Tuning a helical minibinder against a Clostridium DUF3791 protein

The starting design is a 91-residue minibinder that lays its third and fourth helices across a mostly helical face of its target, a DUF3791 domain-containing protein from Clostridium. All the structures and binding effects here are computed predictions, and none has been checked at the bench.

Target sequence: MCIEDNIIQLQVIMSSYLITRWRITPKTFIEKDEKYNILRYIRLCYEPFHLTGEEGIAEDIEEFIRERGGDI

Starting binder: SAGEEALEFLKEIAEIVSEEVKSLDEETREEVEELLEEFEEKIEEAEEESPVDVFYDLEDILVRIVILTDDPELLKKLVKGLAKAAEALMQ

On binder helix 3, Y56, D57, E59 and D60 face the target's R40 and R43, while R64 pairs with target D33. Binder V63, I67 and L68 cover a largely nonpolar patch around target F29, I30 and L39. From helix 4, L75, V79 and L82 rest along target I8 and V12, and from helix 2, E31 pairs with target K27. Each round modifies the best design so far, called the parent.

Round 1 is I to G at position 67, and its predicted classification is strongly affinity-reducing. The isoleucine sits against target S15, F29 and L39, whereas the variant cannot be placed reliably. Glycine removes that side chain and tends to loosen helices, and either could matter. The parent stays.

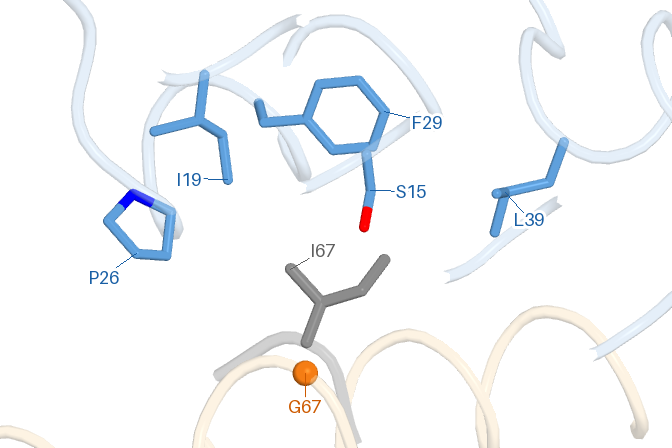
I to G at position 67, overlaid on the parent's pose, with the old side chain gray, the new residue orange and target S15, I19, P26, F29 and L39 blue. Each close-up shows one of several predicted models, with close polar atoms joined by dashes; only those that persist from model to model count as bonds in the text.

Round 2 combines E to Y at position 38, D to L at 60, L to W at 75 and A to K at 83. What happens to predicted binding is that it drops sharply. Binder position 60 trades a salt bridge with target R40 for nonpolar contact with L39, and position 75 shifts from target V12 to I8. Binder Y38 and K83 hardly engage. The lost bridge is a suspect, but the set is discarded with no single cause established.

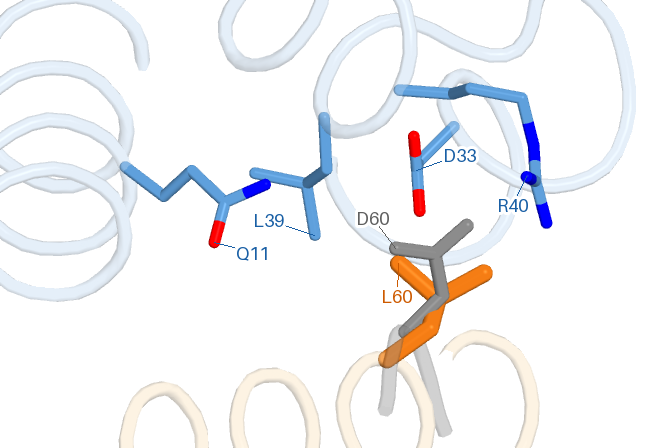
D to L at position 60, with target Q11, D33, L39 and R40.

Round 3 puts D to Q at position 60 up against the parent, and the predicted advantage goes heavily to the parent. Glutamine hydrogen-bonds to target D33 and N37 and touches L39, but gives up the salt bridge to R40. Neutral hydrogen bonds are apparently a poor replacement for that charge pair.

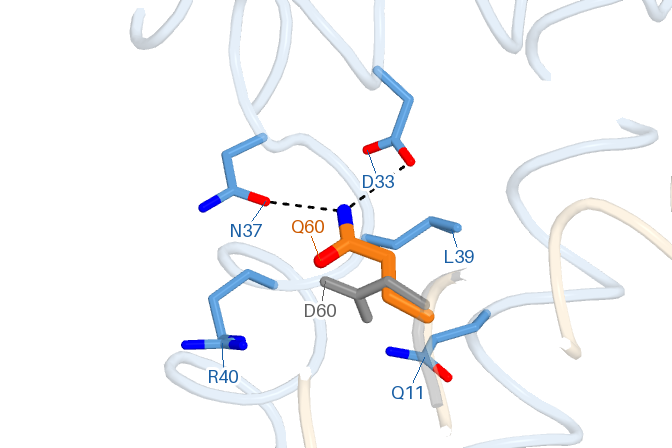
D to Q at position 60, with target Q11, D33, N37, L39 and R40.

Round 4 makes E to Q at position 59, I to F at 67 and L to N at 82. Judged against the parent, this confers greatly diminished predicted binding and is dropped. The old residues meet target R43, the F29 patch and I8, respectively. With no trustworthy placement for the variant, contacts cannot tell us which change matters.

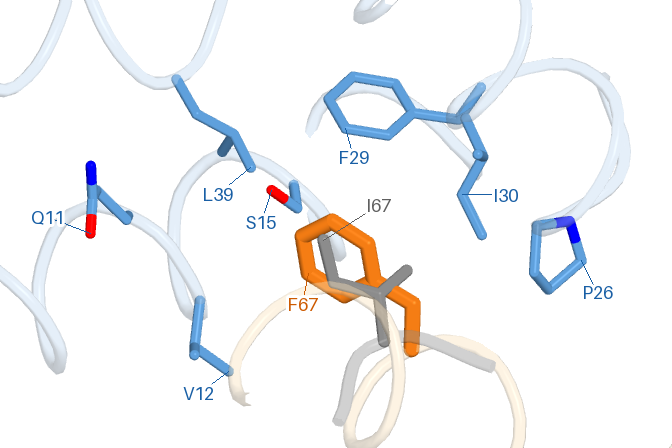
I to F at position 67, with target residues including S15, P26, F29 and L39.

In round 5, once E to S at position 59 is made, the modelled interaction is strengthened. Glutamate bridges to target R43 but also lies near the like-charged E4. Serine holds R43 through a hydrogen bond, and binder F55 settles against target E4. Relief of repulsion is a plausible explanation in this particular pose. The variant becomes the parent.

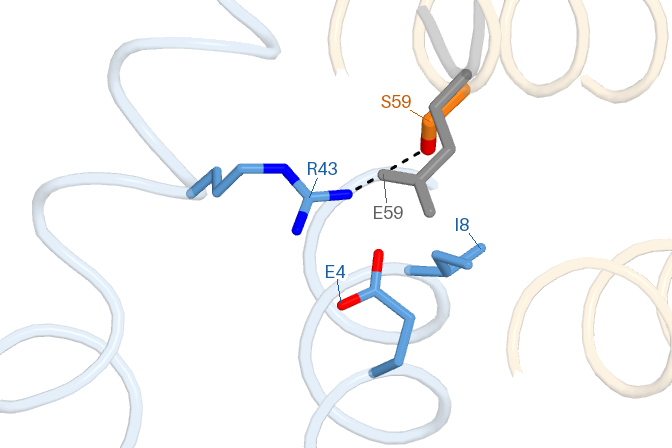
E to S at position 59, with target E4, I8 and R43.

Round 6 brings F to Y at position 9, L to A at 75, V to I at 79 and M to K at 90, and the prediction classes it as affinity-enhancing. Binder Y9 is off the interface, A75 lets go of target V12, I79 keeps contact with target I8, and K90 just grazes target I3. These contacts don't clearly explain the gain. All four substitutions carry forward.

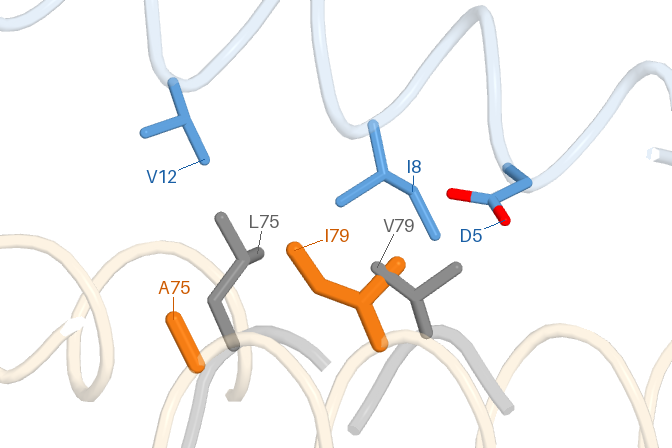
V to I at position 79 and L to A at 75, with target D5, I8 and V12.

Round 7 tries D to A at position 57, D to N at 60 and I to V at 79. Predicted binding goes down steeply, so the parent stands. Valine still reaches target I8, but neither replacement for the aspartates keeps the salt bridge to target R40, which is the likelier problem.

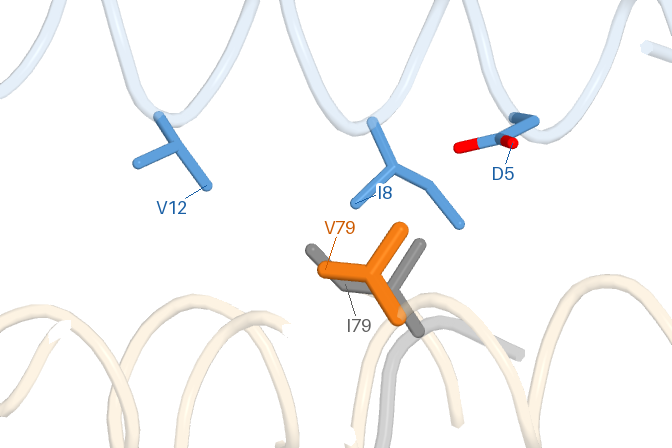
I to V at position 79, with target D5, I8 and V12.

Round 8 sets V to I at position 63, R to Y at 64 and I to L at 67 against the parent, and predicted binding is roughly a tie. Binder I63 extends to target I8, Q11 and V12. Binder Y64 swaps the salt bridge to target D33 for a hydrogen bond and broader packing, while L67 loses target P26. The wider contact brings no net gain, and the parent is kept.

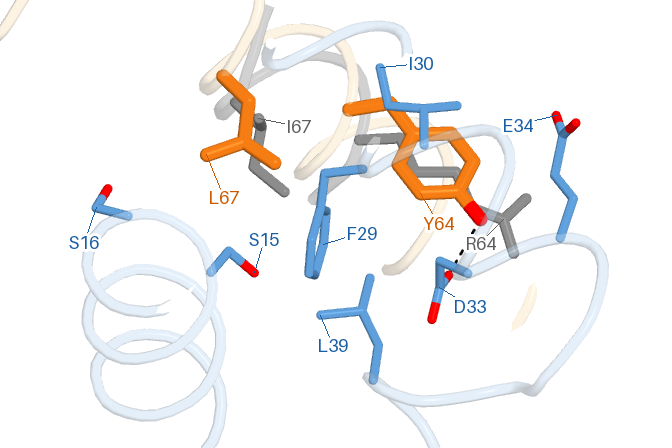
R to Y at position 64 and I to L at 67, with target residues including S15, F29, I30, D33 and L39.

Round 9 has Y to M at position 56, D to P at 60, I to R at 79 and A to T at 86. Relative to the parent, it confers much weaker predicted binding and is set aside. Binder M56 still lies against the target arginines, T86 stays on target E4, and R79 gains a salt bridge to target D5. Proline, however, forfeits the bridge to target R40 and may distort helix 3, which could outweigh that gain.

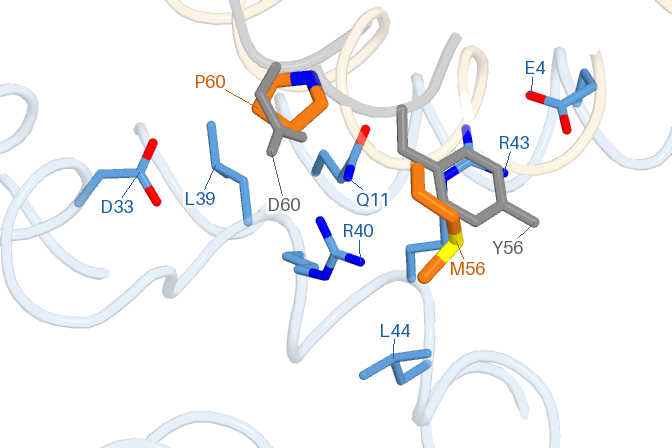
Y to M at position 56 and D to P at 60, with target residues including L39, R40, R43 and L44.

In round 10, once F to Q at position 55, S to G at 59, I to W at 67 and A to V at 83 are made, the modelled interaction is badly undermined. In the parent, F55 and A83 are marginal, S59 bonds to target R43, and I67 nestles among target S15, P26 and F29. Tryptophan may be too bulky there, but the variant's binding mode is too uncertain to say. Nothing is kept.

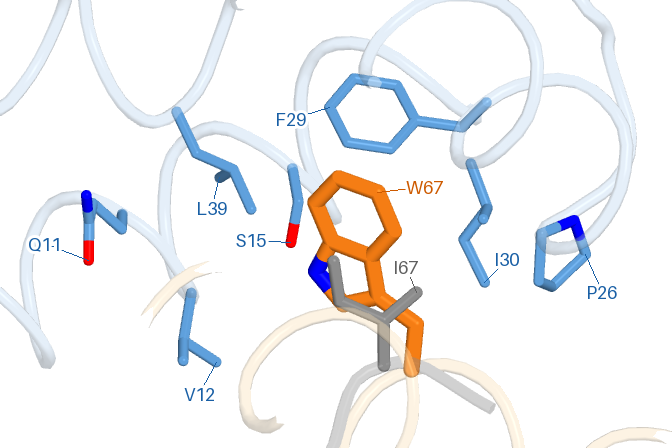
I to W at position 67, overlaid on the parent's pose, with target residues including S15, P26, F29 and I30.

Round 11 is L to Y at position 68, L to Q at 82 and K to R at 90, classified by prediction as about affinity-neutral. Tyrosine keeps target I30 and trades P26 for K27, glutamine still meets target I8, and arginine only skims the surface. Binder F55 and S59 also pick up target E4. The parent is unchanged.

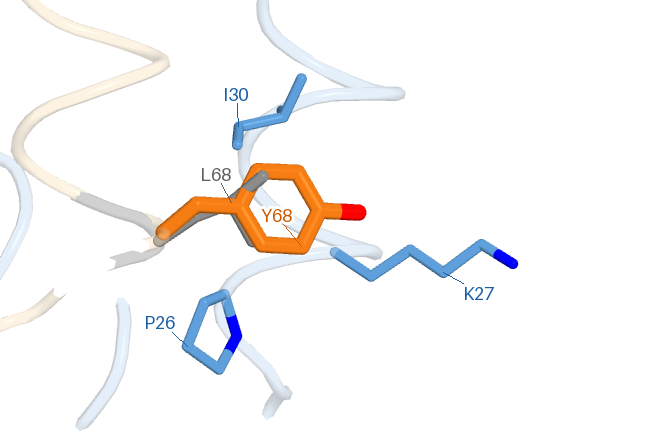
L to Y at position 68, with target P26, K27 and I30.

Round 12 takes L to Y at position 68 alone, and what happens to predicted binding is that it goes down. The same shift from target P26 to K27 appears, and the backbone hydrogen bond between binder Y56 and target R40 disappears. This suggests that the companion substitutions in round 11 offset a cost of tyrosine. Leucine stays.

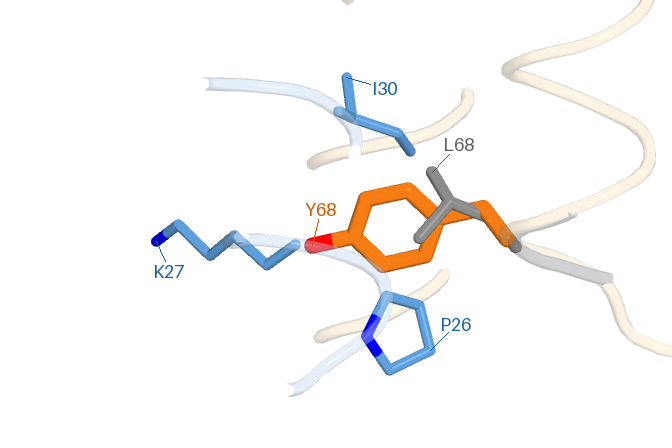
L to Y at position 68 as a single substitution, with target P26, K27 and I30.

Round 13 matches D to E at position 57, D to N at 60, L to I at 68 and I to V at 79 against the parent, which holds a large predicted advantage. Both nonpolar swaps preserve their contacts, but neither binder E57 nor N60 bridges to target R40. Keeping a negative charge at 57 is evidently not enough in this combination.

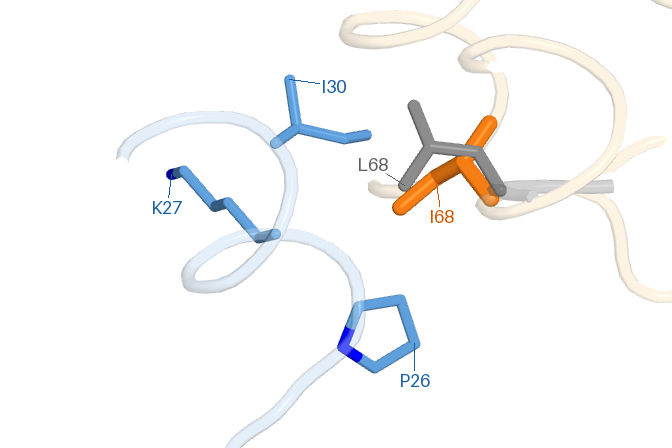
L to I at position 68, with target P26, K27 and I30.

In round 14, judged against the parent, I to L at position 67 confers essentially no change in predicted binding. Leucine loses target P26 but retains S15 and F29, so a similarly sized aliphatic side chain seems to serve. The parent keeps isoleucine.

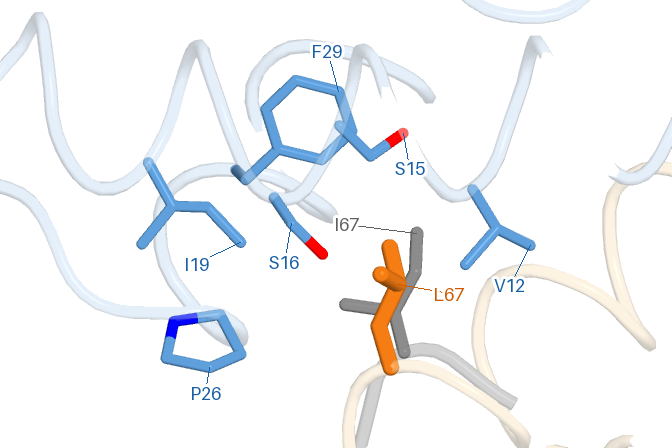
I to L at position 67, with target residues including S15, P26 and F29.

In round 15, once V to A at position 63 is made, the modelled interaction is weakened. Valine presses against target L39, whereas alanine only brushes L39 and Q11. The shorter side chain probably leaves this spot underfilled, and valine is retained.

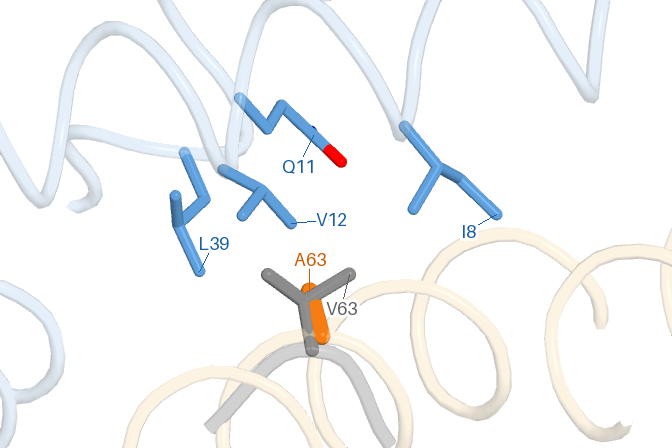
V to A at position 63, with target I8, Q11, V12 and L39.

Round 16 combines S to E at position 59, R to Y at 64 and K to E at 80, and its predicted classification is affinity-enhancing. Binder E59 regains the bridge to target R43, now with a hydrogen bond to Q11 and without the close approach to E4, which may be why glutamate is acceptable here. Binder Y64 spreads over target I30, D33, E34 and L39, hydrogen-bonding to D33, while E80 scarcely reaches target D5. Binder D57 loses its bridge to target R40. Since Y64 also appears in the round 8 tie, it cannot take the credit alone. All three enter the new parent.

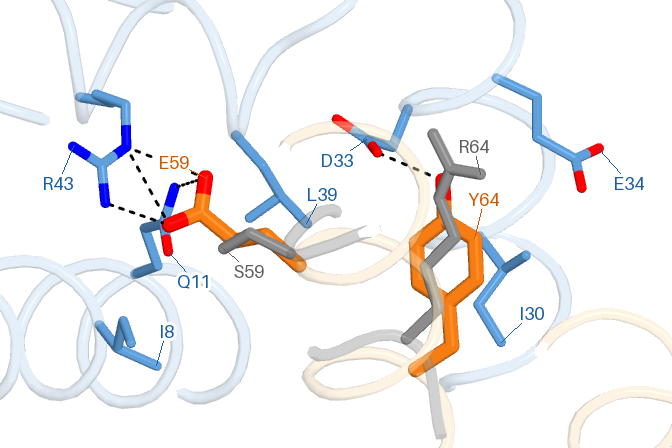
R to Y at position 64 and S to E at 59, with target residues including Q11, I30, D33, L39 and R43.

Round 17 makes Y to H at position 56, E to Y at 80 and E to F at 87. Predicted binding falls a long way, and the set is dropped. In the parent, Y56 lies against target R40 and R43, E80 is peripheral and E87 touches target C2. Losing tyrosine's packing may hurt, but the variant gives no dependable complex to check.

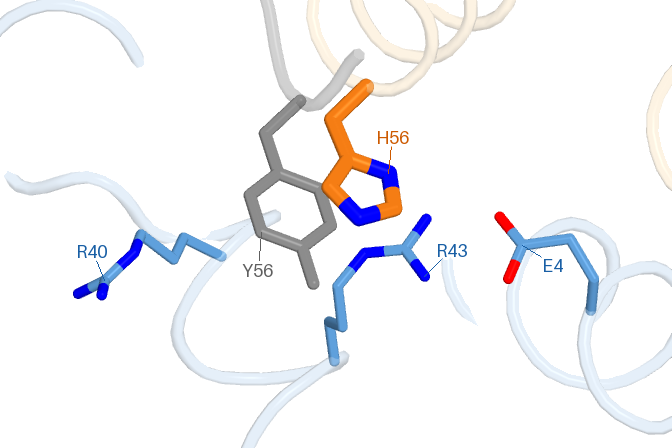
Y to H at position 56, with target E4, R40 and R43.

Round 18 is I to N at position 79 versus the parent, with a wide predicted advantage to the parent. Isoleucine fits against target D5, I8 and Q9. Asparagine keeps I8 and hydrogen-bonds to D5, while binder E59 loses its hold on target Q11. Nonpolar bulk seems worth more here than a new polar bond.

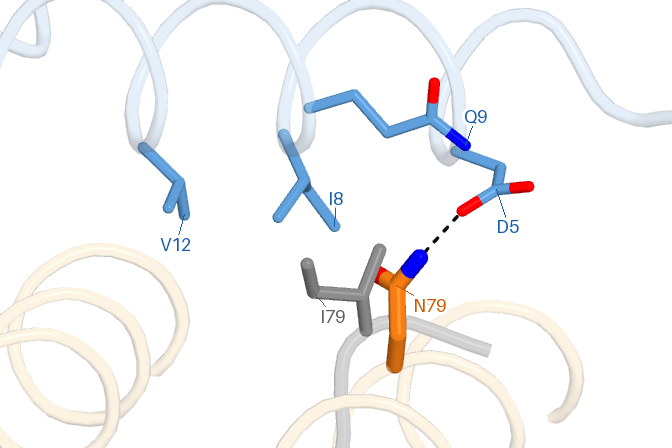
I to N at position 79, with target D5, I8, Q9 and V12.

In round 19, compared with the parent, Y to A at position 64 confers severely diminished predicted binding. Alanine reaches only target I30, giving up E34, L39 and the hydrogen bond to D33. A large side chain able to engage D33 appears important, so tyrosine stays.

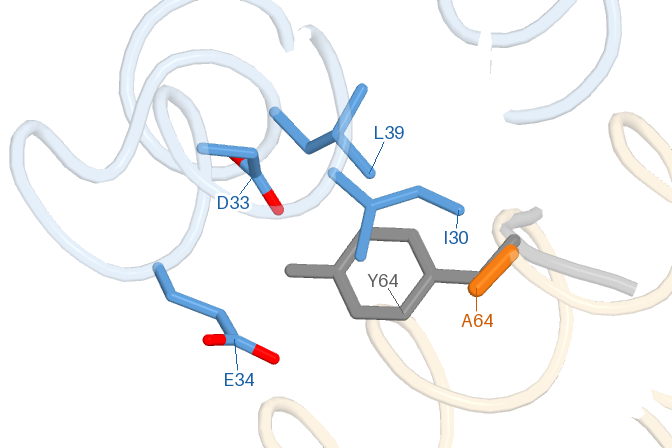
Y to A at position 64, with target I30, D33, E34 and L39.

The best design overall comes from round 16 and is predicted to bind far better than the start. It carries Y9, Y64, A75, I79, E80 and K90, with position 59 back at its original glutamate.

Final binder: SAGEEALEYLKEIAEIVSEEVKSLDEETREEVEELLEEFEEKIEEAEEESPVDVFYDLEDILVYIVILTDDPELAKKLIEGLAKAAEALKQ

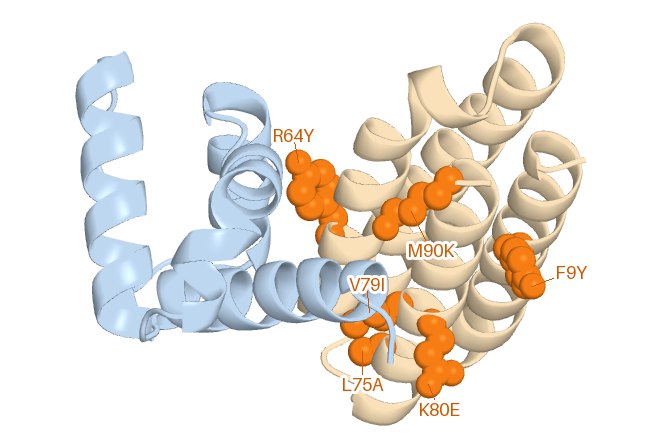
The final complex, with the target pale blue, the binder pale orange and side chains that differ from the start as orange spheres.

Against this target, the predictions favor a helix 3 that pairs charge with close packing. They favor aspartate at binder position 60 for target R40, valine over alanine at 63 for target L39, and a large side chain such as tyrosine at 64 for target D33 and its neighbors. Isoleucine or leucine at 67 and leucine at 68 suit the target's P26, F29 and I30 patch. Binder Y56 covers the target arginines, though it is never varied alone, and either serine or glutamate at 59 can engage target R43, depending on context. On helix 4, isoleucine at 79 suits target I8, supported by binder L82, while K90 ends up bridging to target E4. The predictions argue against neutralizing position 60, trimming 63, 64 or 67, or making 79 polar. Aromatics at 67 also look risky, although that evidence comes only from combined substitutions.